# Shaping a nanobody against a Helicobacter pullorum formyltransferase family protein

A tryptophan in a helix near the end of the chain marks this site on the target, a formyltransferase family protein from Helicobacter pullorum. All structures and binding effects described here come from computer prediction, not laboratory measurement.

Target sequence: MLFPHRPYSKKSVSAESIAIRHRIPYRRCLSDMEIDGECDVYLVAGSNILSKKCVESKRIINAHPGIIPMVRGLDSFKWAIYEDKPLGVTLHYLSEETDKGEIISIMQTFIYEGDTIETLARRHYENEIYMLSNFLFYLENPTNYFVGIQECESKRRMGIVIEREMLNKVPLYVQRWKV

Starting nanobody: QVQLVESGGGSVQAGGSLRLSCAASGNIDRMWAMGWFRQAPGKEREGVAALFRFADSTYYADSVKGRFTVSLDNAKNTVYLQMNSLKPEDTALYYCAASRHLTSGGTFRPSEANYWGQGTQVTVSA

Modelled complex:
């Protein structure tokens, strides 16, 4: 991996520390099979792929860093740039098929003159955080989605050769997509 | 900045054909939606036809289905509206429009358009 698409922080705080500070219940689970069905809705804020049983038994909301179903799978931020596709974050319910659950909302990540891979990645990740943090607003204010968005194959982790090519495409991508 | 310039309007007898063109400058090749609206005297602007770039789909108002065809030539950065079997009620000022924003529902509404052309007049006589 040449570029992590989510900004790295040198001084991160553990989820446990945050929970203690804000008096939020905290429990460490070794697998998703240990998660109780006690909540009406669950949010994903960074995890491995969840098991089919977990996804089928719970209402789970994820903010996917791609416009579903056009940009699905791993490294969606990088694949969108590489394939000259628009950037956006999809708030959706998980399903057993990768990135195919019910769509709640899509937020476009706009691109501006002078953007770099770093500024794009930050804005895109901030949109992920915004959608998850405000999920109740999106549930209460559903919108019609662009019907018939082209479905594309789910992507695997981008290999280092393709990632280097993607990084070289960024200046042209910005010029083509800038508002 | 995107500029849209329509051409190809004019007068034609009922049953005739016209082809409208919308030449674009700027970054139109990455629009979510592009298409045509029209406004007849005393009426509100209405959607006629639209292309949805990332959905491989089109929209046509019921009144023009089967008679009008919208198309895009990426190489020429131009949107076309082929109008066949024209009727007097097709008489209107026709506008090219585009949206950089995600549009809703498989239609293209005037409130969703970010860019507009100046319009080109189509007049169909009985």
């Amino acid at each position: 991996m040449l570029f992590p698409h989510r900004p790295y922080s040198k001084k991160s705080v553990s989820a446990e520390s945050i929970a203690i500070r804000h008096r939020i219940p905290y429990r460490r689970c070794l697998s998703d099979m240990e998660i109780d069905g006690e909540c009406d809705v669950y949010l994903v804020a960074g995890s491995n792929i969840l098991s089919k049983k977990c996804v089928e038994s719970k209402r789970i909301i994820n903010a996917h860093p791609g416009i579903i179903p056009m940009v699905r799978g791993l490294d969606s931020f990088k694949w969108a740039i590489y394939e000259d596709k628009p950037l956006g974050v999809t708030l959706h319910y998980l399903s057993e098929e990768t990135d195919k659950g019910e769509i709640i909302s899509i937020m476009q990540t706009f691109i501006y003159e002078g953007d770099t891979i770093e500024t794009l990645a930050r804005r895109h990740y901030e949109n992920e955080i915004y959608m998850l943090s405000n999920f109740l607003f999106y549930l209460e204010n559903p919108t019609n989605y662009f019907v018939g968005i082209q479905e594309c194959e789910s992507k695997r982790r981008m290999g280092i050769v393709i990632e280097r090519e993607m990084l070289n495409k960024v200046p042209l991508y910005v010029q083509r997509w800038k508002v | 900045q995107v500029q849209l310039v329509e051409s190809g309007g004019g007068s034609v007898q009922a049953g005739g054909s016209l082809r409208l063109s919308c030449a674009a400058s700027g970054n139109i090749d990455r629009m979510w939606a592009m298409g045509w609206f029209r406004q007849a005297p005393g009426k509100e602007r209405e959607g006629v036809a639209a292309l949805f770039r990332f959905a491989d789909s089109t929209y046509y108002a019921d009144s023009v289905k089967g008679r009008f065809t919208v198309s895009l030539d990426n190489a020429k950065n131009t949107v076309y509206l082929q109008m066949n079997s024209l009727k007097p009620e097709d008489t209107a000022l026709y506008y090219c429009a585009a949206s950089r924003h995600l549009t809703s529902g498989g239609t293209f509404r005037p409130s969703e358009a970010n860019y507009w052309g100046q319009g080109t007049q189509v007049t169909v006589s009985a």

Numbering is sequential along each chain, not by antibody convention. Initially, the nanobody's CDR1 loop forms salt bridges from Asp29 to target Arg176 and from Arg30 to target Asp84. Nanobody Trp32 and Phe54 both rest on target Met70 and Pro86, with Phe54 also reaching that tryptophan, Trp177. The CDR3 backbone hydrogen-bonds to target Gln108.

Each mutant is made from, and compared with, the best design so far, called the reference. All substitutions are in the nanobody.

## Ala55→Val and Gly106→Val

What happens when two small residues become valines?

Result: The mutant is a poorer predicted binder. In the reference, CDR2's Ala55 sits against target Gly148 and CDR3's Gly106 grazes target Val147. The mutant cannot be placed reliably; crowding by either valine is possible.

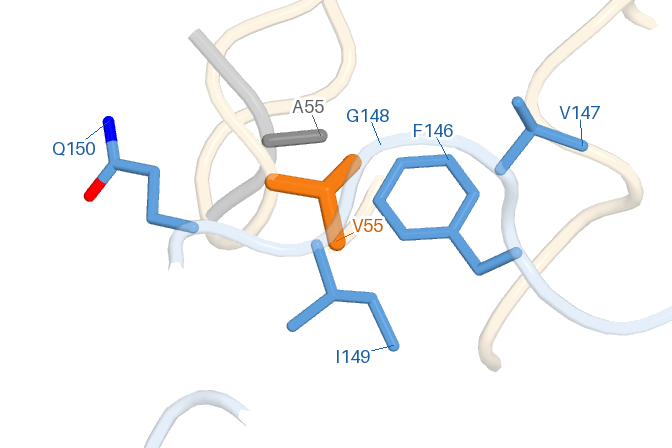
Ala55→Val overlaid on the reference pose near target Gly148, with the old side chain gray, the new one orange and target residues blue. These views use one predicted model apiece and draw its polar contacts as dashes; the discussion ignores those that don't recur across predictions.

## Asp56→Gly

What does removing this CDR2 side chain do?

Result: It gives a poorer predicted binder. Asp56 only brushes target Gln150, which hardly explains why the mutant lacks a dependable pose.

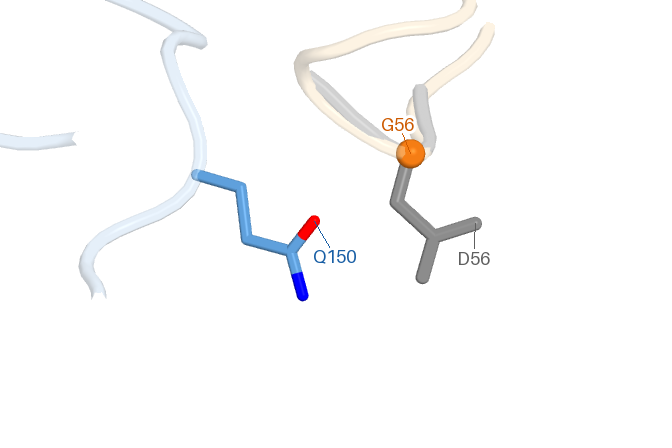
Asp56→Gly beside target Gln150.

## Phe52→Gly

How does the design respond to losing this CDR2 ring?

Result: It becomes a poorer predicted binder. Phe52 has no steady target contact, and glycine only skims target Phe146. Nanobody Ala55 gains packing on target Ile149, but Asp29 loses its salt bridge to target Arg176, suggesting an indirect effect.

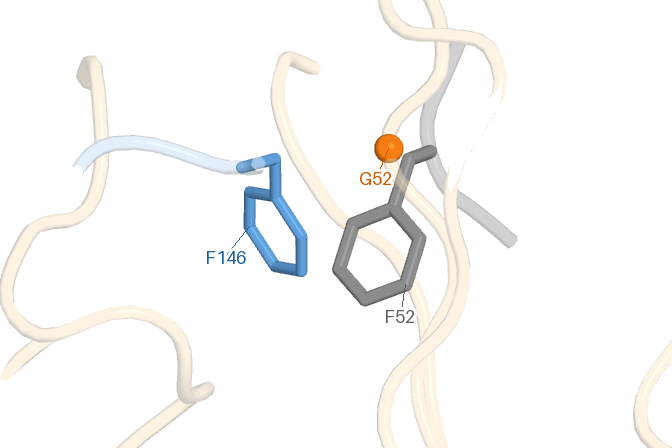
Phe52→Gly beside target Phe146.

## Phe54→Met and Asp56→Phe

What if CDR2 carries a ring at position 56 instead of 54?

Result: This is a far poorer predicted binder. Phe54 had packed against target Met70, Pro86 and Trp177, with a backbone hydrogen bond to Gln150, which nanobody Asp56 grazed. No reliable pose remains. Flexible methionine may fill the hydrophobic patch less well, though neither substitution is isolated.

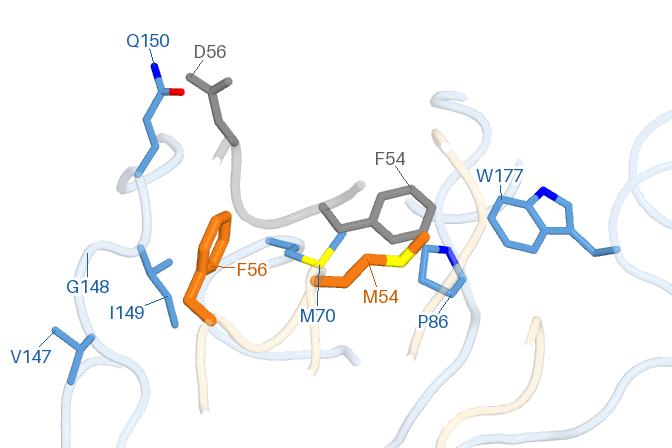
Phe54→Met and Asp56→Phe with target Met70, Pro86, Gln150 and Trp177.

## Leu102→Val

How does a shorter hydrophobic residue fare in CDR3?

Result: Valine makes a poorer predicted binder. Leu102 lies against target Ile106, and its backbone hydrogen-bonds to target Gln108. The mutant's placement is uncertain, perhaps because valine lacks the reach.

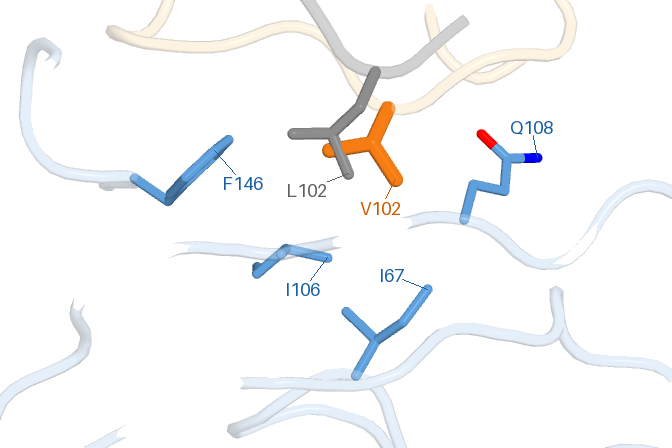
Leu102→Val with target Ile106 and Gln108.

## Thr103→Arg and Gly105→Val

What follows from adding bulk to CDR3?

Result: The mutant is a comparable predicted binder, so the reference stays. Both original residues lightly touch the target loop around Tyr145. In a shifted pose, Arg103 grazes target Phe110, Val105 meets target Ile106, and Trp32 trades target Met70 for Leu87. CDR2 loses its contacts with target Gly148 and Gln150, so gains and losses may cancel.

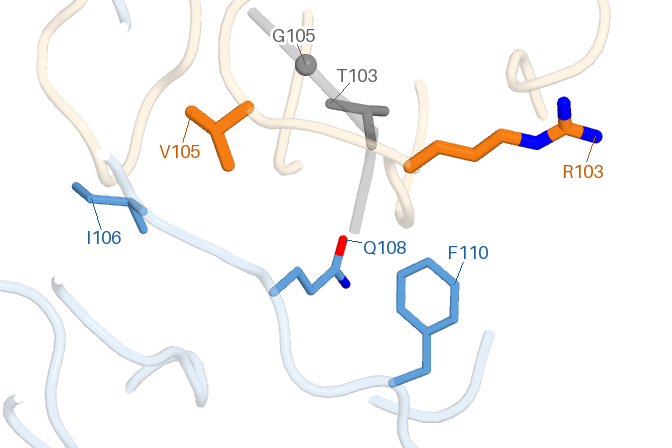
Thr103→Arg and Gly105→Val with target Ile106, Gln108 and Phe110, the old binder overlaid on the new pose.

## Arg100→Lys and Ser104→Thr

What do two conservative CDR3 substitutions do?

Result: Predicted binding is about the same, and neither is kept. Like arginine, Lys100 hydrogen-bonds to target Gln108 and Lys178 and leans on Val179, so either long, basic residue seems to fit. Ser104 skimmed target Asn144 and Tyr145, whereas threonine rests on target Thr143.

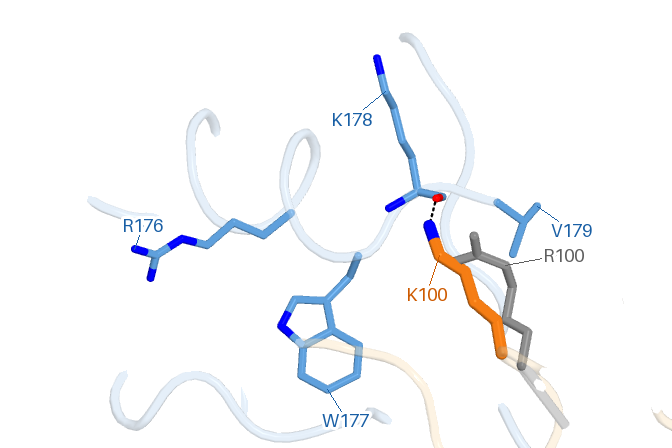
Arg100→Lys with target Lys178 and Val179.

## Phe52→Lys and Ala55→Val

What happens when CDR2 gains both a lysine and a valine?

Result: The mutant is a far better predicted binder and becomes the reference. The pose shifts, taking position 55 from target Gly148 to Ile106 and Tyr145, plausible partners for a branched hydrophobic side chain. Lys52 just reaches target Tyr145, where phenylalanine had no steady contact.

Nanobody Ser57 gains packing on target Tyr145, Thr58 a backbone hydrogen bond to target Asn144, and His101 packing on target Val179. The nanobody loses Asp29's salt bridge, Phe54's backbone bond and Trp32's contact with target Met70. Val55 also appeared in a poorer mutant, and neither substitution can take sole credit.

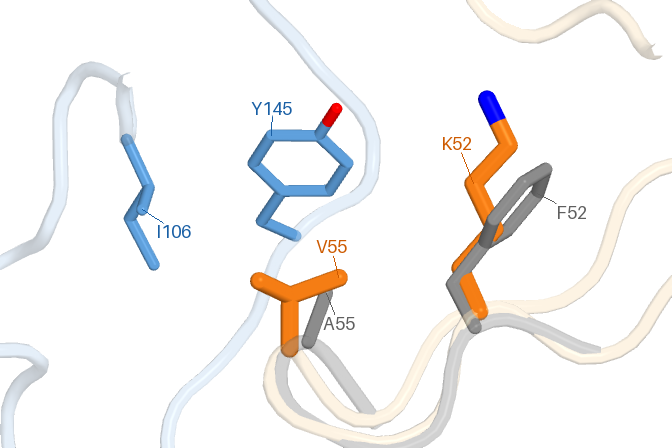
Phe52→Lys and Ala55→Val with target Ile106 and Tyr145, the old binder overlaid on the new pose.

## Trp32→Phe and Glu112→Asp

What comes of a smaller ring in CDR1 and a shorter acid in CDR3?

Result: A far poorer predicted binder emerges, with no trustworthy pose. Trp32 spans target Ile67, Pro86, Leu87 and Gln108, while nanobody Glu112 has no steady contact. Losing the broad indole is the likelier cause, though it is not tested alone.

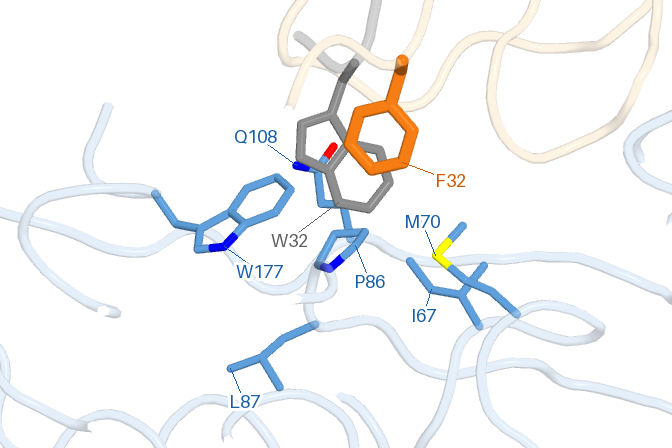
Trp32→Phe with target Ile67, Pro86, Leu87 and Gln108.

## Lys52→Asp

What does reversing this CDR2 charge do?

Result: The mutant is a poorer predicted binder. Lysine's faint contact with target Tyr145 disappears, as does nanobody Leu102's packing on that ring. Position 52 may therefore act through neighbouring loops.

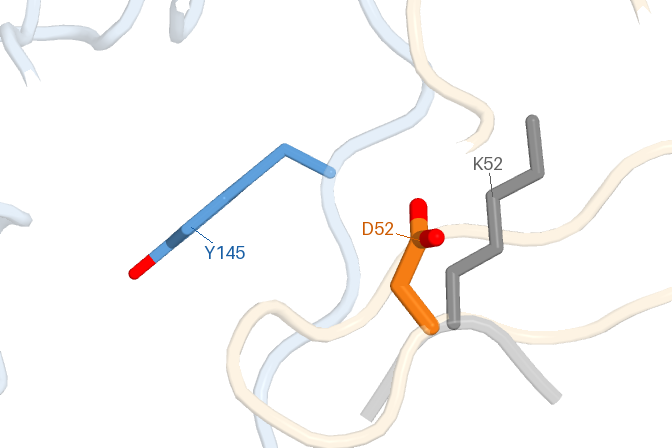
Lys52→Asp beside target Tyr145.

## His101→Thr

How does threonine compare with histidine in CDR3?

Result: It yields a better predicted binder, the new reference. Histidine contacts target Phe110 and Val179, while threonine keeps only Phe110. A compact side chain may sit more easily there, but the contacts alone do not explain the gain.

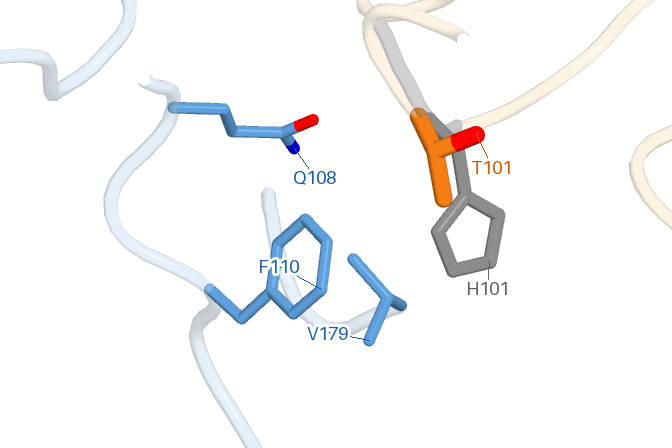
His101→Thr with target Gln108, Phe110 and Val179.

## Met34→Leu and Asp56→Gly

What if glycine at 56 accompanies a leucine in CDR1?

Result: This is a similar predicted binder, and the reference stands. Neither residue at 34 steadily contacts the target. Asp56's packing on target Phe146 gives way to glancing contacts along that loop, and nanobody Leu102 loses its packing on target Tyr145.

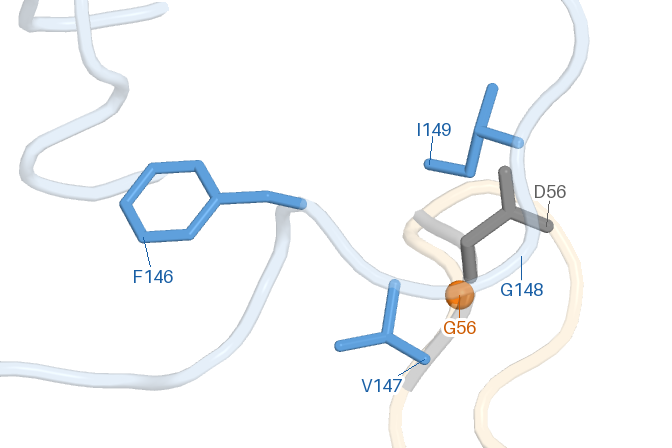
Asp56→Gly with target Phe146 through Ile149.

## Arg53→Gln and Asp56→Gly

What follows from removing two opposite charges in CDR2?

Result: The mutant is a better predicted binder, and both substitutions enter the reference. Position 53 has no steady contact before or after. Gly56 merely brushes target Asn144 and Phe146, where aspartate packed on Phe146. These contacts leave the gain unexplained, and glycine's differing outcomes suggest that context matters.

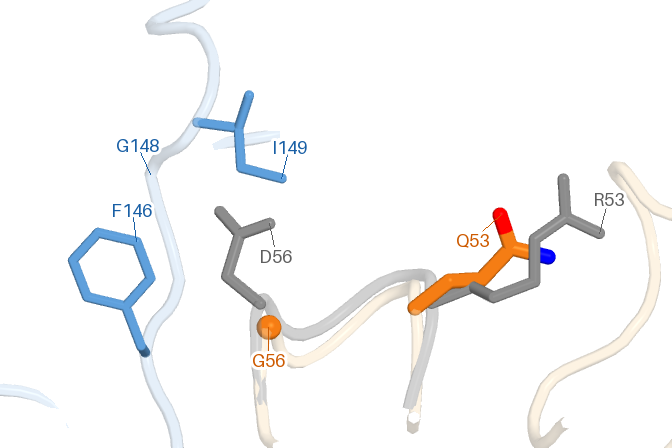
Arg53→Gln and Asp56→Gly with target Phe146, Gly148 and Ile149.

## Asp29→Val and Trp32→Thr

How does CDR1 fare with two small, branched residues?

Result: The design is a far poorer predicted binder and cannot be confidently positioned. Asp29 only grazes target Trp177 in the reference, whereas Trp32 covers target Ile67, Pro86, Leu87 and Gln108. Threonine is probably too small for that surface, although valine may contribute.

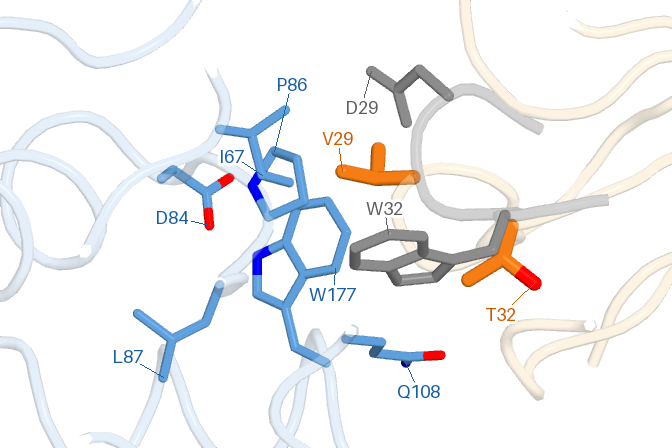
Asp29→Val and Trp32→Thr overlaid on the reference pose, with target Ile67, Pro86, Leu87 and Trp177.

## Phe54→Leu

What happens when this CDR2 aromatic becomes aliphatic?

Result: Leucine makes a far poorer predicted binder. It keeps target Trp177 but loses Met70 and Pro86. The pose shifts, parting nanobody Trp32 from target Leu87 and Gln108, and Val55 from target Ile106. New contacts from nanobody Val55, Leu102 and Gly105 do not compensate, suggesting that the flat ring matters beyond its hydrophobicity.

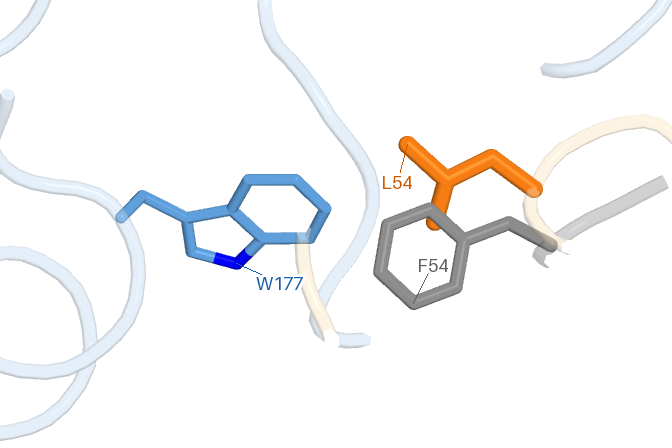
Phe54→Leu beside target Trp177, the old binder overlaid on the new pose.

## Arg30→Asn and Ser57→Leu

What do a neutral amide in CDR1 and a leucine in CDR2 change?

Result: They give a comparable predicted binder and are not kept. Asn30 loses the salt bridge to target Asp84 but stays against target Arg176 and Trp177, replacing a like-charge approach to Arg176 with a hydrogen bond to its backbone. Nanobody Asp29 regains its salt bridge. Position 57 moves from target Asn144 and Tyr145 to Thr143, and nanobody Thr58 loses its hydrogen bond. These exchanges may balance.

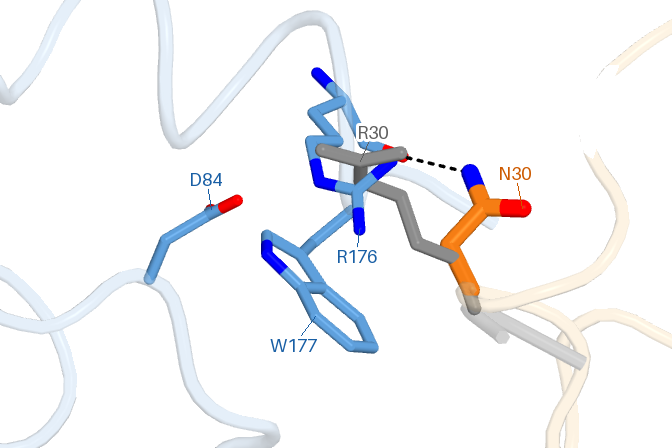
Arg30→Asn with target Asp84, Arg176 and Trp177.

## Phe54→Lys and Val55→Arg

How does CDR2 fare with two added positive charges?

Result: The mutant is a far poorer predicted binder, without a reliable pose. Phe54 had covered target Met70, Pro86 and Trp177, and Val55 target Ile106 and Tyr145. Charged side chains probably suit these largely nonpolar surfaces badly.

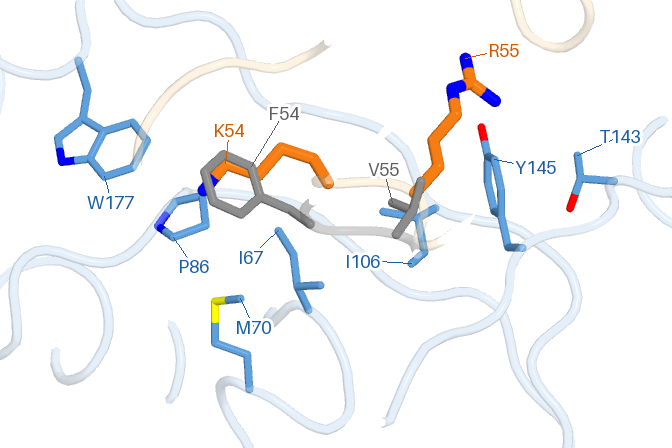
Phe54→Lys and Val55→Arg overlaid on the reference pose, with target Met70, Pro86, Ile106, Tyr145 and Trp177.

## What this target wants from a binder

The best design carries Phe52→Lys, Arg53→Gln, Ala55→Val, Asp56→Gly and His101→Thr. It is a far better predicted binder than the start, with a confidently modelled interface.

Final nanobody: QVQLVESGGGSVQAGGSLRLSCAASGNIDRMWAMGWFRQAPGKEREGVAALKQFVGSTYYADSVKGRFTVSLDNAKNTVYLQMNSLKPEDTALYYCAASRTLTSGGTFRPSEANYWGQGTQVTVSA

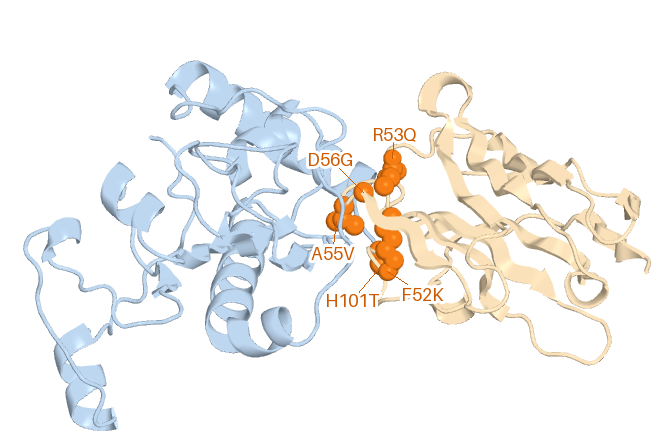
The final complex, with the target pale blue, the binder pale orange and side chains that differ from the start as orange spheres.

The predictions favor two aromatic anchors on the nanobody: Trp32 over target Ile67, Pro86, Leu87 and Gln108, and Phe54 against target Met70, Pro86 and Trp177. They also favor hydrophobic Val55 on target Ile106 and Tyr145, accompanied by Lys52, the Gln53 and Gly56 pair, and compact Thr101, which in the final model meets both target Phe110 and Val179.

Hydrogen bonds complete the interface, from the backbone of nanobody positions 100 and 102 to target Gln108, and from Thr58 and Tyr59 to target Asn144. Nanobody positions 30, 57 and 100 appear to tolerate some change. The predictions argue against shrinking Trp32, removing the ring at 54, charging 54 and 55 together, placing aspartate at 52 or, at least in the starting pose, shortening Leu102.